The target is a nitroreductase from Mycobacteriaceae, or possibly one domain of it: MLTDTPLIRGVVRRFNKHALNPAMMHLAGRRHWYAAVMRHTGRRSGRHYATPVVADRVANGFIVPLPYGTDVDWLRNVQASGAAAVSVGGHTYDVVEPEIIDAATAGPQLSPRRRRVFQAFGIKRFVKLKMDRS

The starting binder is a nanobody: QVQLVESGGALVQPGGSLRLSCAASGFTVSSSEMRWYRQAPGKEREWVATIARIRGSTAYEDSVKGRFTISRDDARNTVYLQMNSLKPEDTAVYYCAKNLNPDWDPNEELSWGQGTQVTVSS

A model of the two together, with the target as the first chain:
Amino acid sequence: MLTDTPLIRGVVRRFNKHALNPAMMHLAGRRHWYAAVMRHTGRRSGRHYATPVVADRVANGFIVPLPYGTDVDWLRNVQASGAAAVSVGGHTYDVVEPEIIDAATAGPQLSPRRRRVFQAFGIKRFVKLKMDRS
Amino acid sequence: QVQLVESGGALVQPGGSLRLSCAASGFTVSSSEMRWYRQAPGKEREWVATIARIRGSTAYEDSVKGRFTISRDDARNTVYLQMNSLKPEDTAVYYCAKNLNPDWDPNEELSWGQGTQVTVSS
Repeated sequence: MLTDTPLIRGVVRRFNKHALNPAMMHLAGRRHWYAAVMRHTGRRSGRHYATPVVADRVANGFIVPLPYGTDVDWLRNVQASGAAAVSVGGHTYDVVEPEIIDAATAGPQLSPRRRRVFQAFGIKRFVKLKMDRS
Repeated sequence: QVQLVESGGALVQPGGSLRLSCAASGFTVSSSEMRWYRQAPGKEREWVATIARIRGSTAYEDSVKGRFTISRDDARNTVYLQMNSLKPEDTAVYYCAKNLNPDWDPNEELSWGQGTQVTVSS
């Protein structure tokens, strides 16, 4: 159980040190970088988990950068269930249909400032999540 | 109050199929996250499948993915588990569960049915 381990340690423990993007390591110490929470269902336990993430609101959903690639537990959980929630700004948004996209696809959907930030940090992959309007 | 009654458990041969039913009362199945669990003799109860409130999105434990399908019938207020290509390791008591905390709360509380026995043996 992770009750004795702070969420920050849990998130850092999931990161492979050799796979860590140096720019994301730098941002991990910034208090507002992880301003959103991904809520997901464990693919082996069926339990709900909460993982701090970067999430940018876009038309009909969110784009979440994947600085450590696609082999992270929260993303595997979201892909397995096809559903999740993004909590940001005091609101929780149900999201569906996770789609892995590259920077060329993600960039035009992001604000120019956010695109430049992600480009500067070498973020190559993202997941797009559609907001469930139901 | 919330009641869940499972049925459909049986003795089947390996490779066979069964459909389990979970009749719900005291709430609407479409308004809740519904789950199936199973417990084999001497083992802990383990998660099998979930059908979410939103869009009825489904999730499955790895060993049953592709063989089991969770579904619901809102008109009958019933949740189903279709089990195909059954194996001896699927032998267990199967339990339907309702998540009492429907808003992604990590501190989940579940309401359980009494279970139905599935035995896969030649």

The site centres on target residues R39 to A50, A80 to A85 and D94 to V96, much of it in strands. Numbering is sequential along each chain, with no antibody scheme. Every structure and outcome here is computed rather than measured.

## Step 1: position 104

In CDR3, the binder's W104 rests against target R39, H40, H48 and A83 to A85, and hydrogen-bonds to D94. How does swapping W to S at position 104 affect the binder?

It probably underperforms the starting design, which remains the parent sequence. No reliable pose emerges, perhaps because serine is too small to cover this surface.

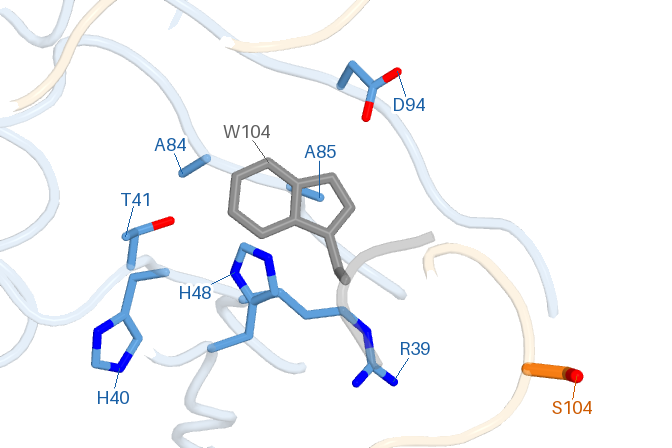
W to S at position 104, overlaid on the parent pose, with the old side chain gray, the new orange, and target residues including R39, H40 and D94 blue. Throughout, dashed lines are the polar contacts of just the one model drawn; the text counts only contacts that most of the models share.

## Step 2: positions 53 and 58

Binder R53 grazes target D94, and binder T58 grazes S81. Does swapping R to H at position 53 and T to A at position 58 strengthen binding?

Yes, predicted binding strengthens greatly, and both swaps enter the parent sequence. H53 lies against D94 and hydrogen-bonds to it, while A58 only brushes target A80 and S81. Target H48 loses contact with binder W104 but gains a backbone hydrogen bond from binder D105. Histidine's fit may explain the gain, though neither swap is tested alone.

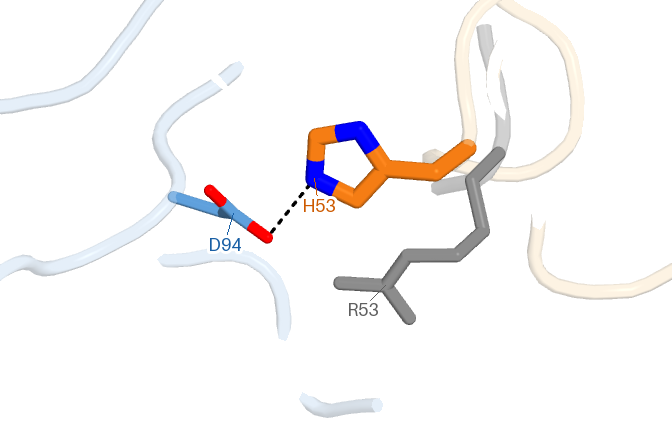
R to H at position 53, beside target D94.

## Step 3: positions 57 and 105

Binder S57 skims target S81 to A83, and the backbone of binder D105 hydrogen-bonds to H48. If S to A at position 57 and D to T at position 105 were the only differences, would binding remain the same?

No, it is predicted to fall sharply, so the pair is dropped. A57 still skims S81 and A83, and T105 keeps the backbone bond. Binder R35 loses its hydrogen bond to H48, but the backbone of W104 gains one, so the contacts leave the fall largely unexplained.

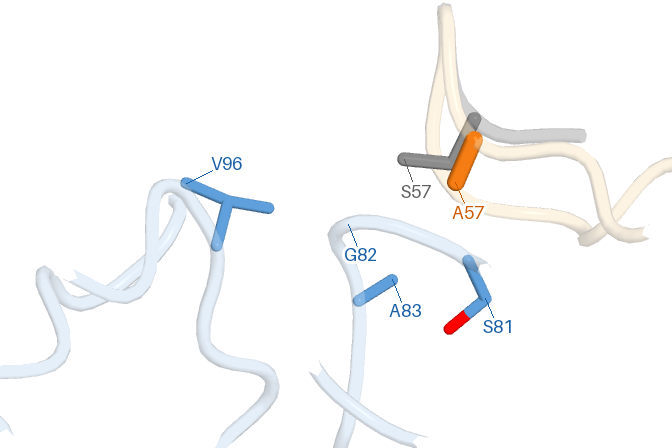
S to A at position 57, near target S81, G82, A83 and V96.

## Step 4: position 106

Binder P106 only just reaches target R39 and H48. How does P to T at position 106 compare with the parent sequence?

It probably outperforms it and is kept. T106 settles against target H48 and Y49, possibly because removing proline's ring lets the loop lie closer to the strand.

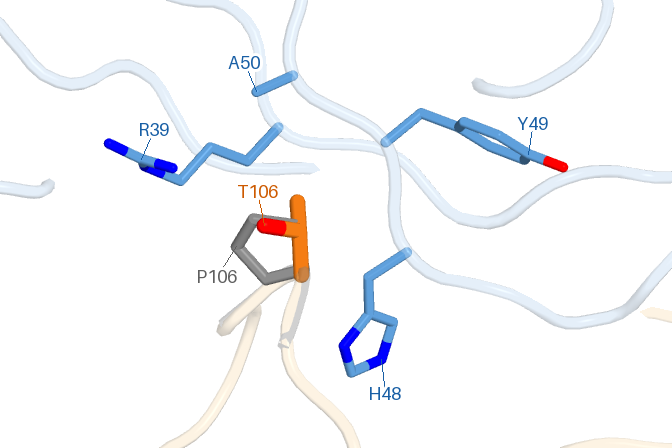
P to T at position 106, with target R39, H48, Y49 and A50.

## Step 5: position 57

Binder S57 lightly contacts target S81 to A83 and V96. Does S to A at position 57 alone strengthen binding?

No, predicted binding stays about the same, and serine is retained. A57 brushes S81 and A83, and the lost hydroxyl seems to matter little.

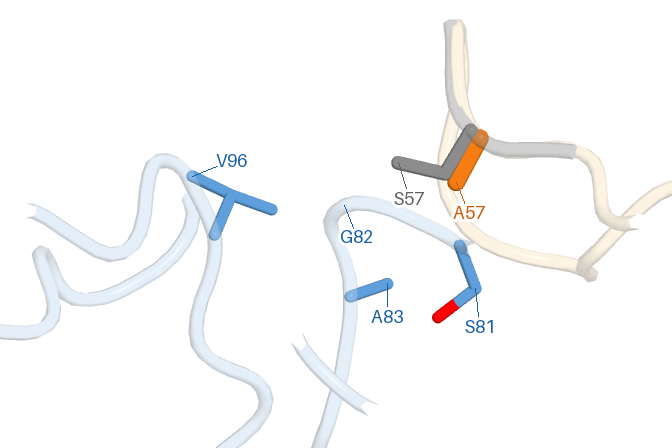
S to A at position 57, beside target S81 to A83 and V96.

## Step 6: positions 53 and 54

Binder H53 and I54 both lean on target D94, with H53 also hydrogen-bonded to it. With H to R at position 53 and I to V at position 54, would binding remain the same?

No, it is expected to decrease, and the parent sequence stands. R53 forms a salt bridge with D94, V54 meets target D94, V96 and D132, and binder R55 gains salt bridges to E97 and D132. Charge pairs must compete with water and may not replace histidine's fit, though valine could share the blame.

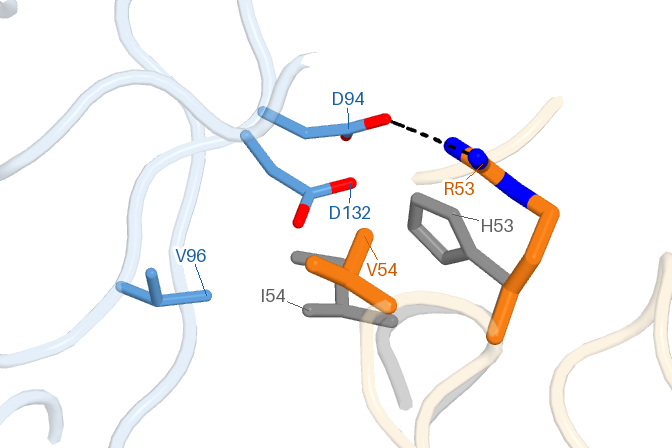
H to R at position 53 and I to V at position 54, with the old binder overlaid on the new pose near target D94, V96 and D132.

## Step 7: position 52

Binder A52, in CDR2, makes no consistent target contact. What does A to F at position 52 do to the binder?

The variant probably beats the parent sequence and takes its place. F52 presses against target T41, S81 and A83, suggesting that its ring fills space over small side chains that alanine cannot reach.

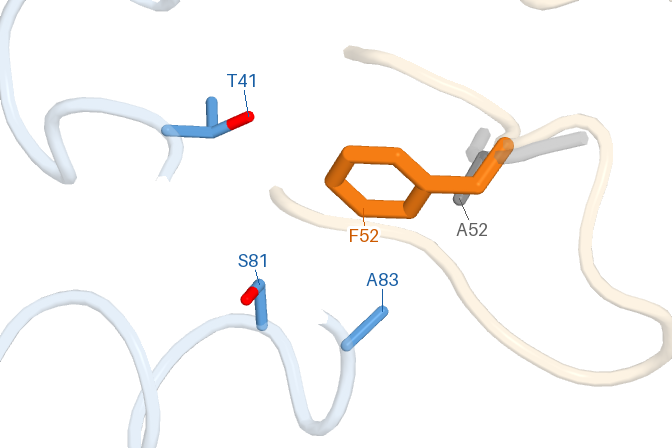
A to F at position 52, with target T41, S81 and A83.

## Step 8: positions 52 and 59

Binder F52 covers target T41, S81 and A83, and binder A59 touches S81. Does swapping F to H at position 52 and A to H at position 59 strengthen binding?

No, modelled binding gets weaker, and neither is kept. H52 retains only A83, H59 reaches T41 and S81, and binder H53 no longer packs against D94. A smaller, more polar ring may cover the patch poorly, but the swaps' effects cannot be separated.

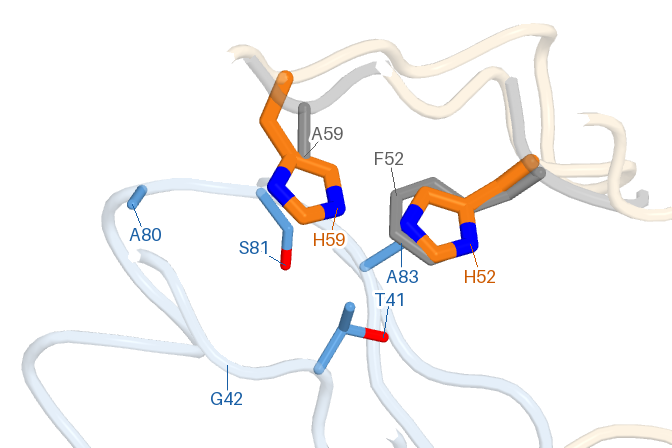
F to H at position 52 and A to H at position 59, near target T41, S81 and A83.

## Step 9: position 109

Binder E109 has no lasting contact with the target. If E to K at position 109 were the only difference, would binding remain the same?

Yes, it is predicted to stay about level, and glutamate remains. K109 does not engage the target either, which probably explains why reversing the charge matters so little.

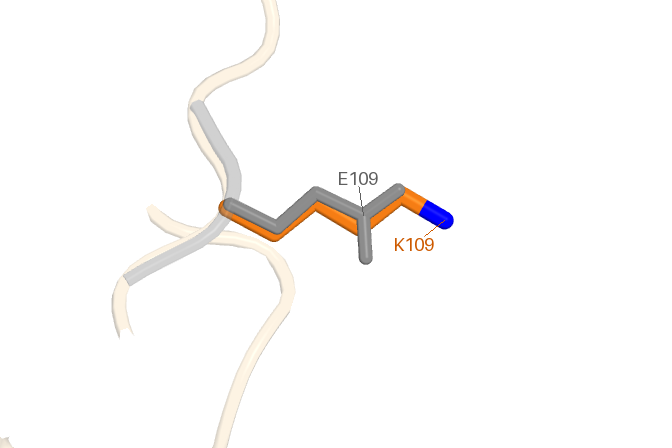
E to K at position 109, with no target residue near enough to draw.

## Step 10: position 104

Binder W104 lies across target R39, H40 and A83 to A85 and hydrogen-bonds to D94. How does W to Y at position 104 fare against the parent sequence?

It probably does far worse, so tryptophan stays. Y104 keeps much of the packing and adds a backbone hydrogen bond to target H48, but loses A83 and the D94 bond. The site seems to need the indole's breadth and NH donor, beyond simply an aromatic ring.

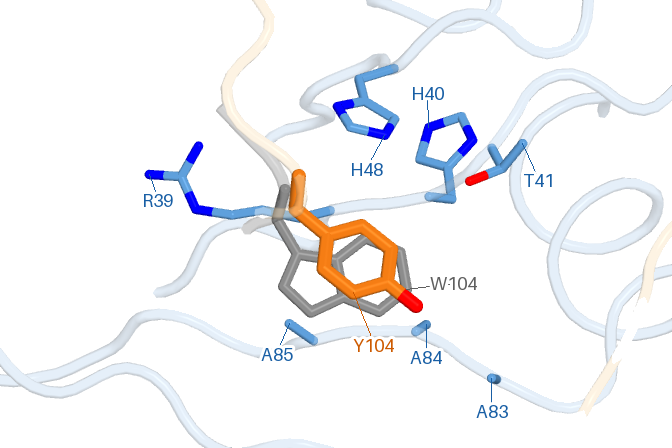
W to Y at position 104, among target R39, H40, H48 and A83 to A85.

## Step 11: position 105

Binder D105 hydrogen-bonds through its backbone to target H48. Does D to T at position 105 alone strengthen binding?

No, computed binding is about unchanged, and aspartate stays. T105 makes the same bond, so the side chain seems secondary. Both swaps from step 3 are thus tolerated singly, and their joint cost may reflect either the combination or the earlier parent sequence.

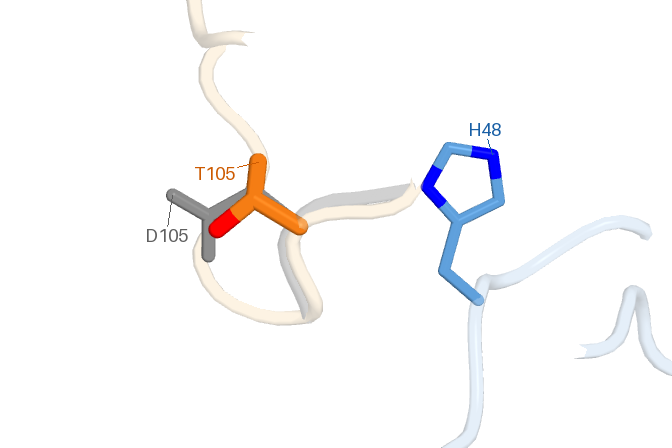
D to T at position 105, beside target H48.

## Step 12: positions 54 and 104

Binder I54 contacts target D94 and D132, while W104 spans R39, H40 and A83 to A85 and bonds to D94. With I to K at position 54 and W to I at position 104, would binding remain the same?

No, predicted binding drops steeply, and both swaps are discarded. There is no dependable pose to inspect. The earlier swaps at 104 point to the missing tryptophan, though lysine may contribute.

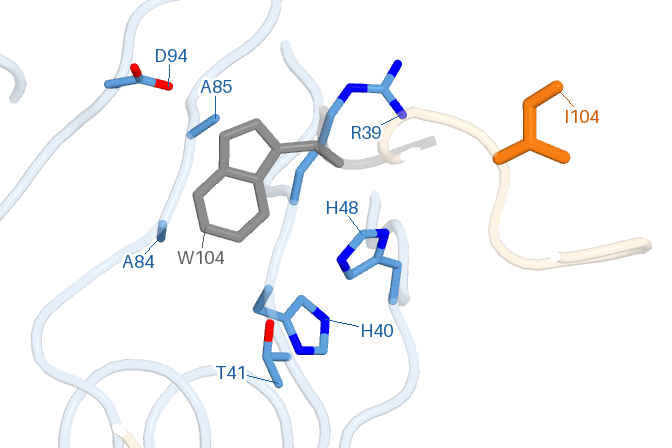
W to I at position 104, overlaid on the parent pose near target R39, H40 and D94.

## Step 13: positions 99 and 108

Binder N99 grazes target H48, while binder E108 sits against H48 and hydrogen-bonds to its backbone and side chain. How do N to D at position 99 and E to G at position 108 affect the binder?

The variant probably falls far below the parent sequence and is set aside. D99 still grazes H48, but G108 disengages, and binder D105 and T106 lose their hold on H48. New contacts from binder D105 to R39 and N107 to R47 and H48 apparently cannot compensate. Glycine may loosen the loop, though it is not tested alone.

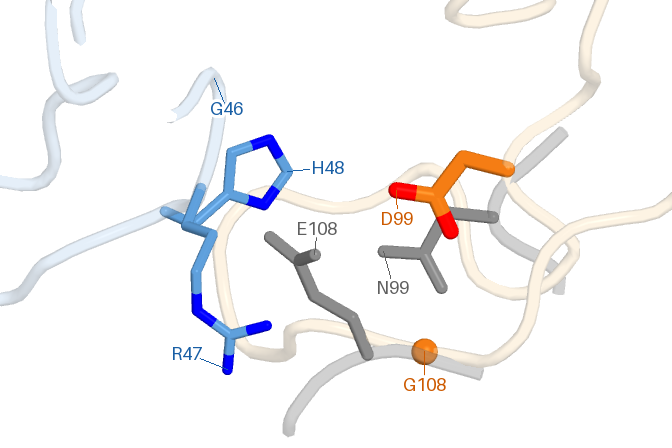
N to D at position 99 and E to G at position 108, near target G46, R47 and H48.

## Step 14: position 35

In CDR1, binder R35 hydrogen-bonds to target H48 and the backbone of G46. Does R to L at position 35 strengthen binding?

No, predicted binding gets much weaker, and arginine stays. The binder adopts a different pose, with L35 just reaching target R116. Leucine's side chain cannot make the hydrogen bonds that likely orient the binder.

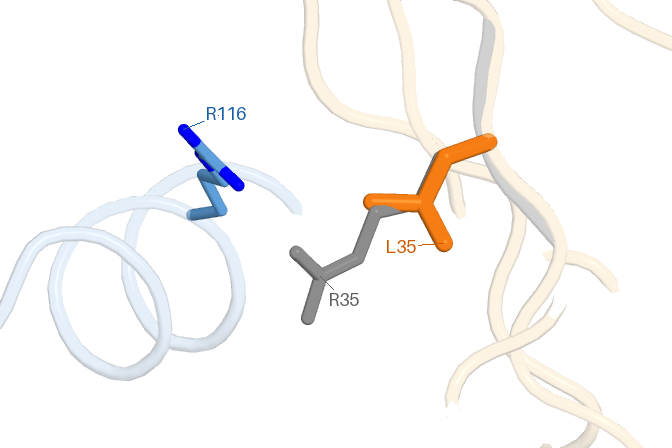
R to L at position 35, with the old binder overlaid on the new pose near target R116.

## Step 15: position 104

Binder W104 covers target R39, H40 and A83 to A85 and bonds to D94. If W to N at position 104 were the only difference, would binding remain the same?

No, a large decrease is predicted, and the parent sequence is unchanged. No trustworthy pose appears. Asparagine can donate hydrogen bonds but presumably lacks the necessary reach and surface.

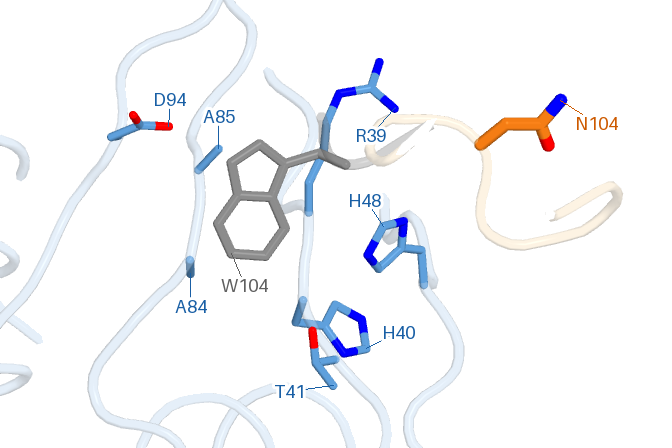
W to N at position 104, overlaid on the parent pose near target R39, H40 and D94.

## What the predictions favor

The best design carries R to H at position 53, T to A at position 58, P to T at position 106 and A to F at position 52. It has a confidently modelled interface and is predicted to bind far better than the start.

Its sequence is: QVQLVESGGALVQPGGSLRLSCAASGFTVSSSEMRWYRQAPGKEREWVATIFHIRGSAAYEDSVKGRFTISRDDARNTVYLQMNSLKPEDTAVYYCAKNLNPDWDTNEELSWGQGTQVTVSS

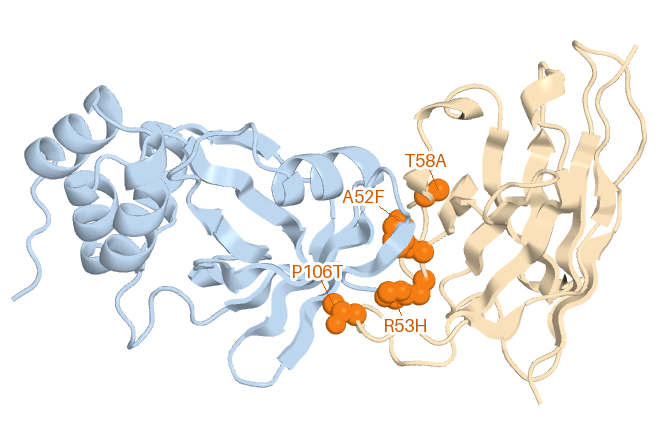
The final complex, with the target pale blue, the binder pale orange and the changed side chains as orange spheres.

The predictions favor a binder anchored by tryptophan at 104, which pairs broad packing with a hydrogen bond to target D94, and by arginine at 35, which bonds to target G46 and H48. Threonine at 106, and probably glutamate at 108, hold CDR3 along that same strand. In CDR2, they favor a hydrophobic ring at 52 over target T41, S81 and A83, and probably histidine at 53 against D94. Binder E33 and W47 also contact the target but are untested.

Binder positions 57, 105 and 109 tolerate the single swaps tried, though changing 57 and 105 together calls for caution. The predictions argue against shrinking the side chain at 104, removing the hydrogen bonds around target H48, or assuming that extra salt bridges will improve binding.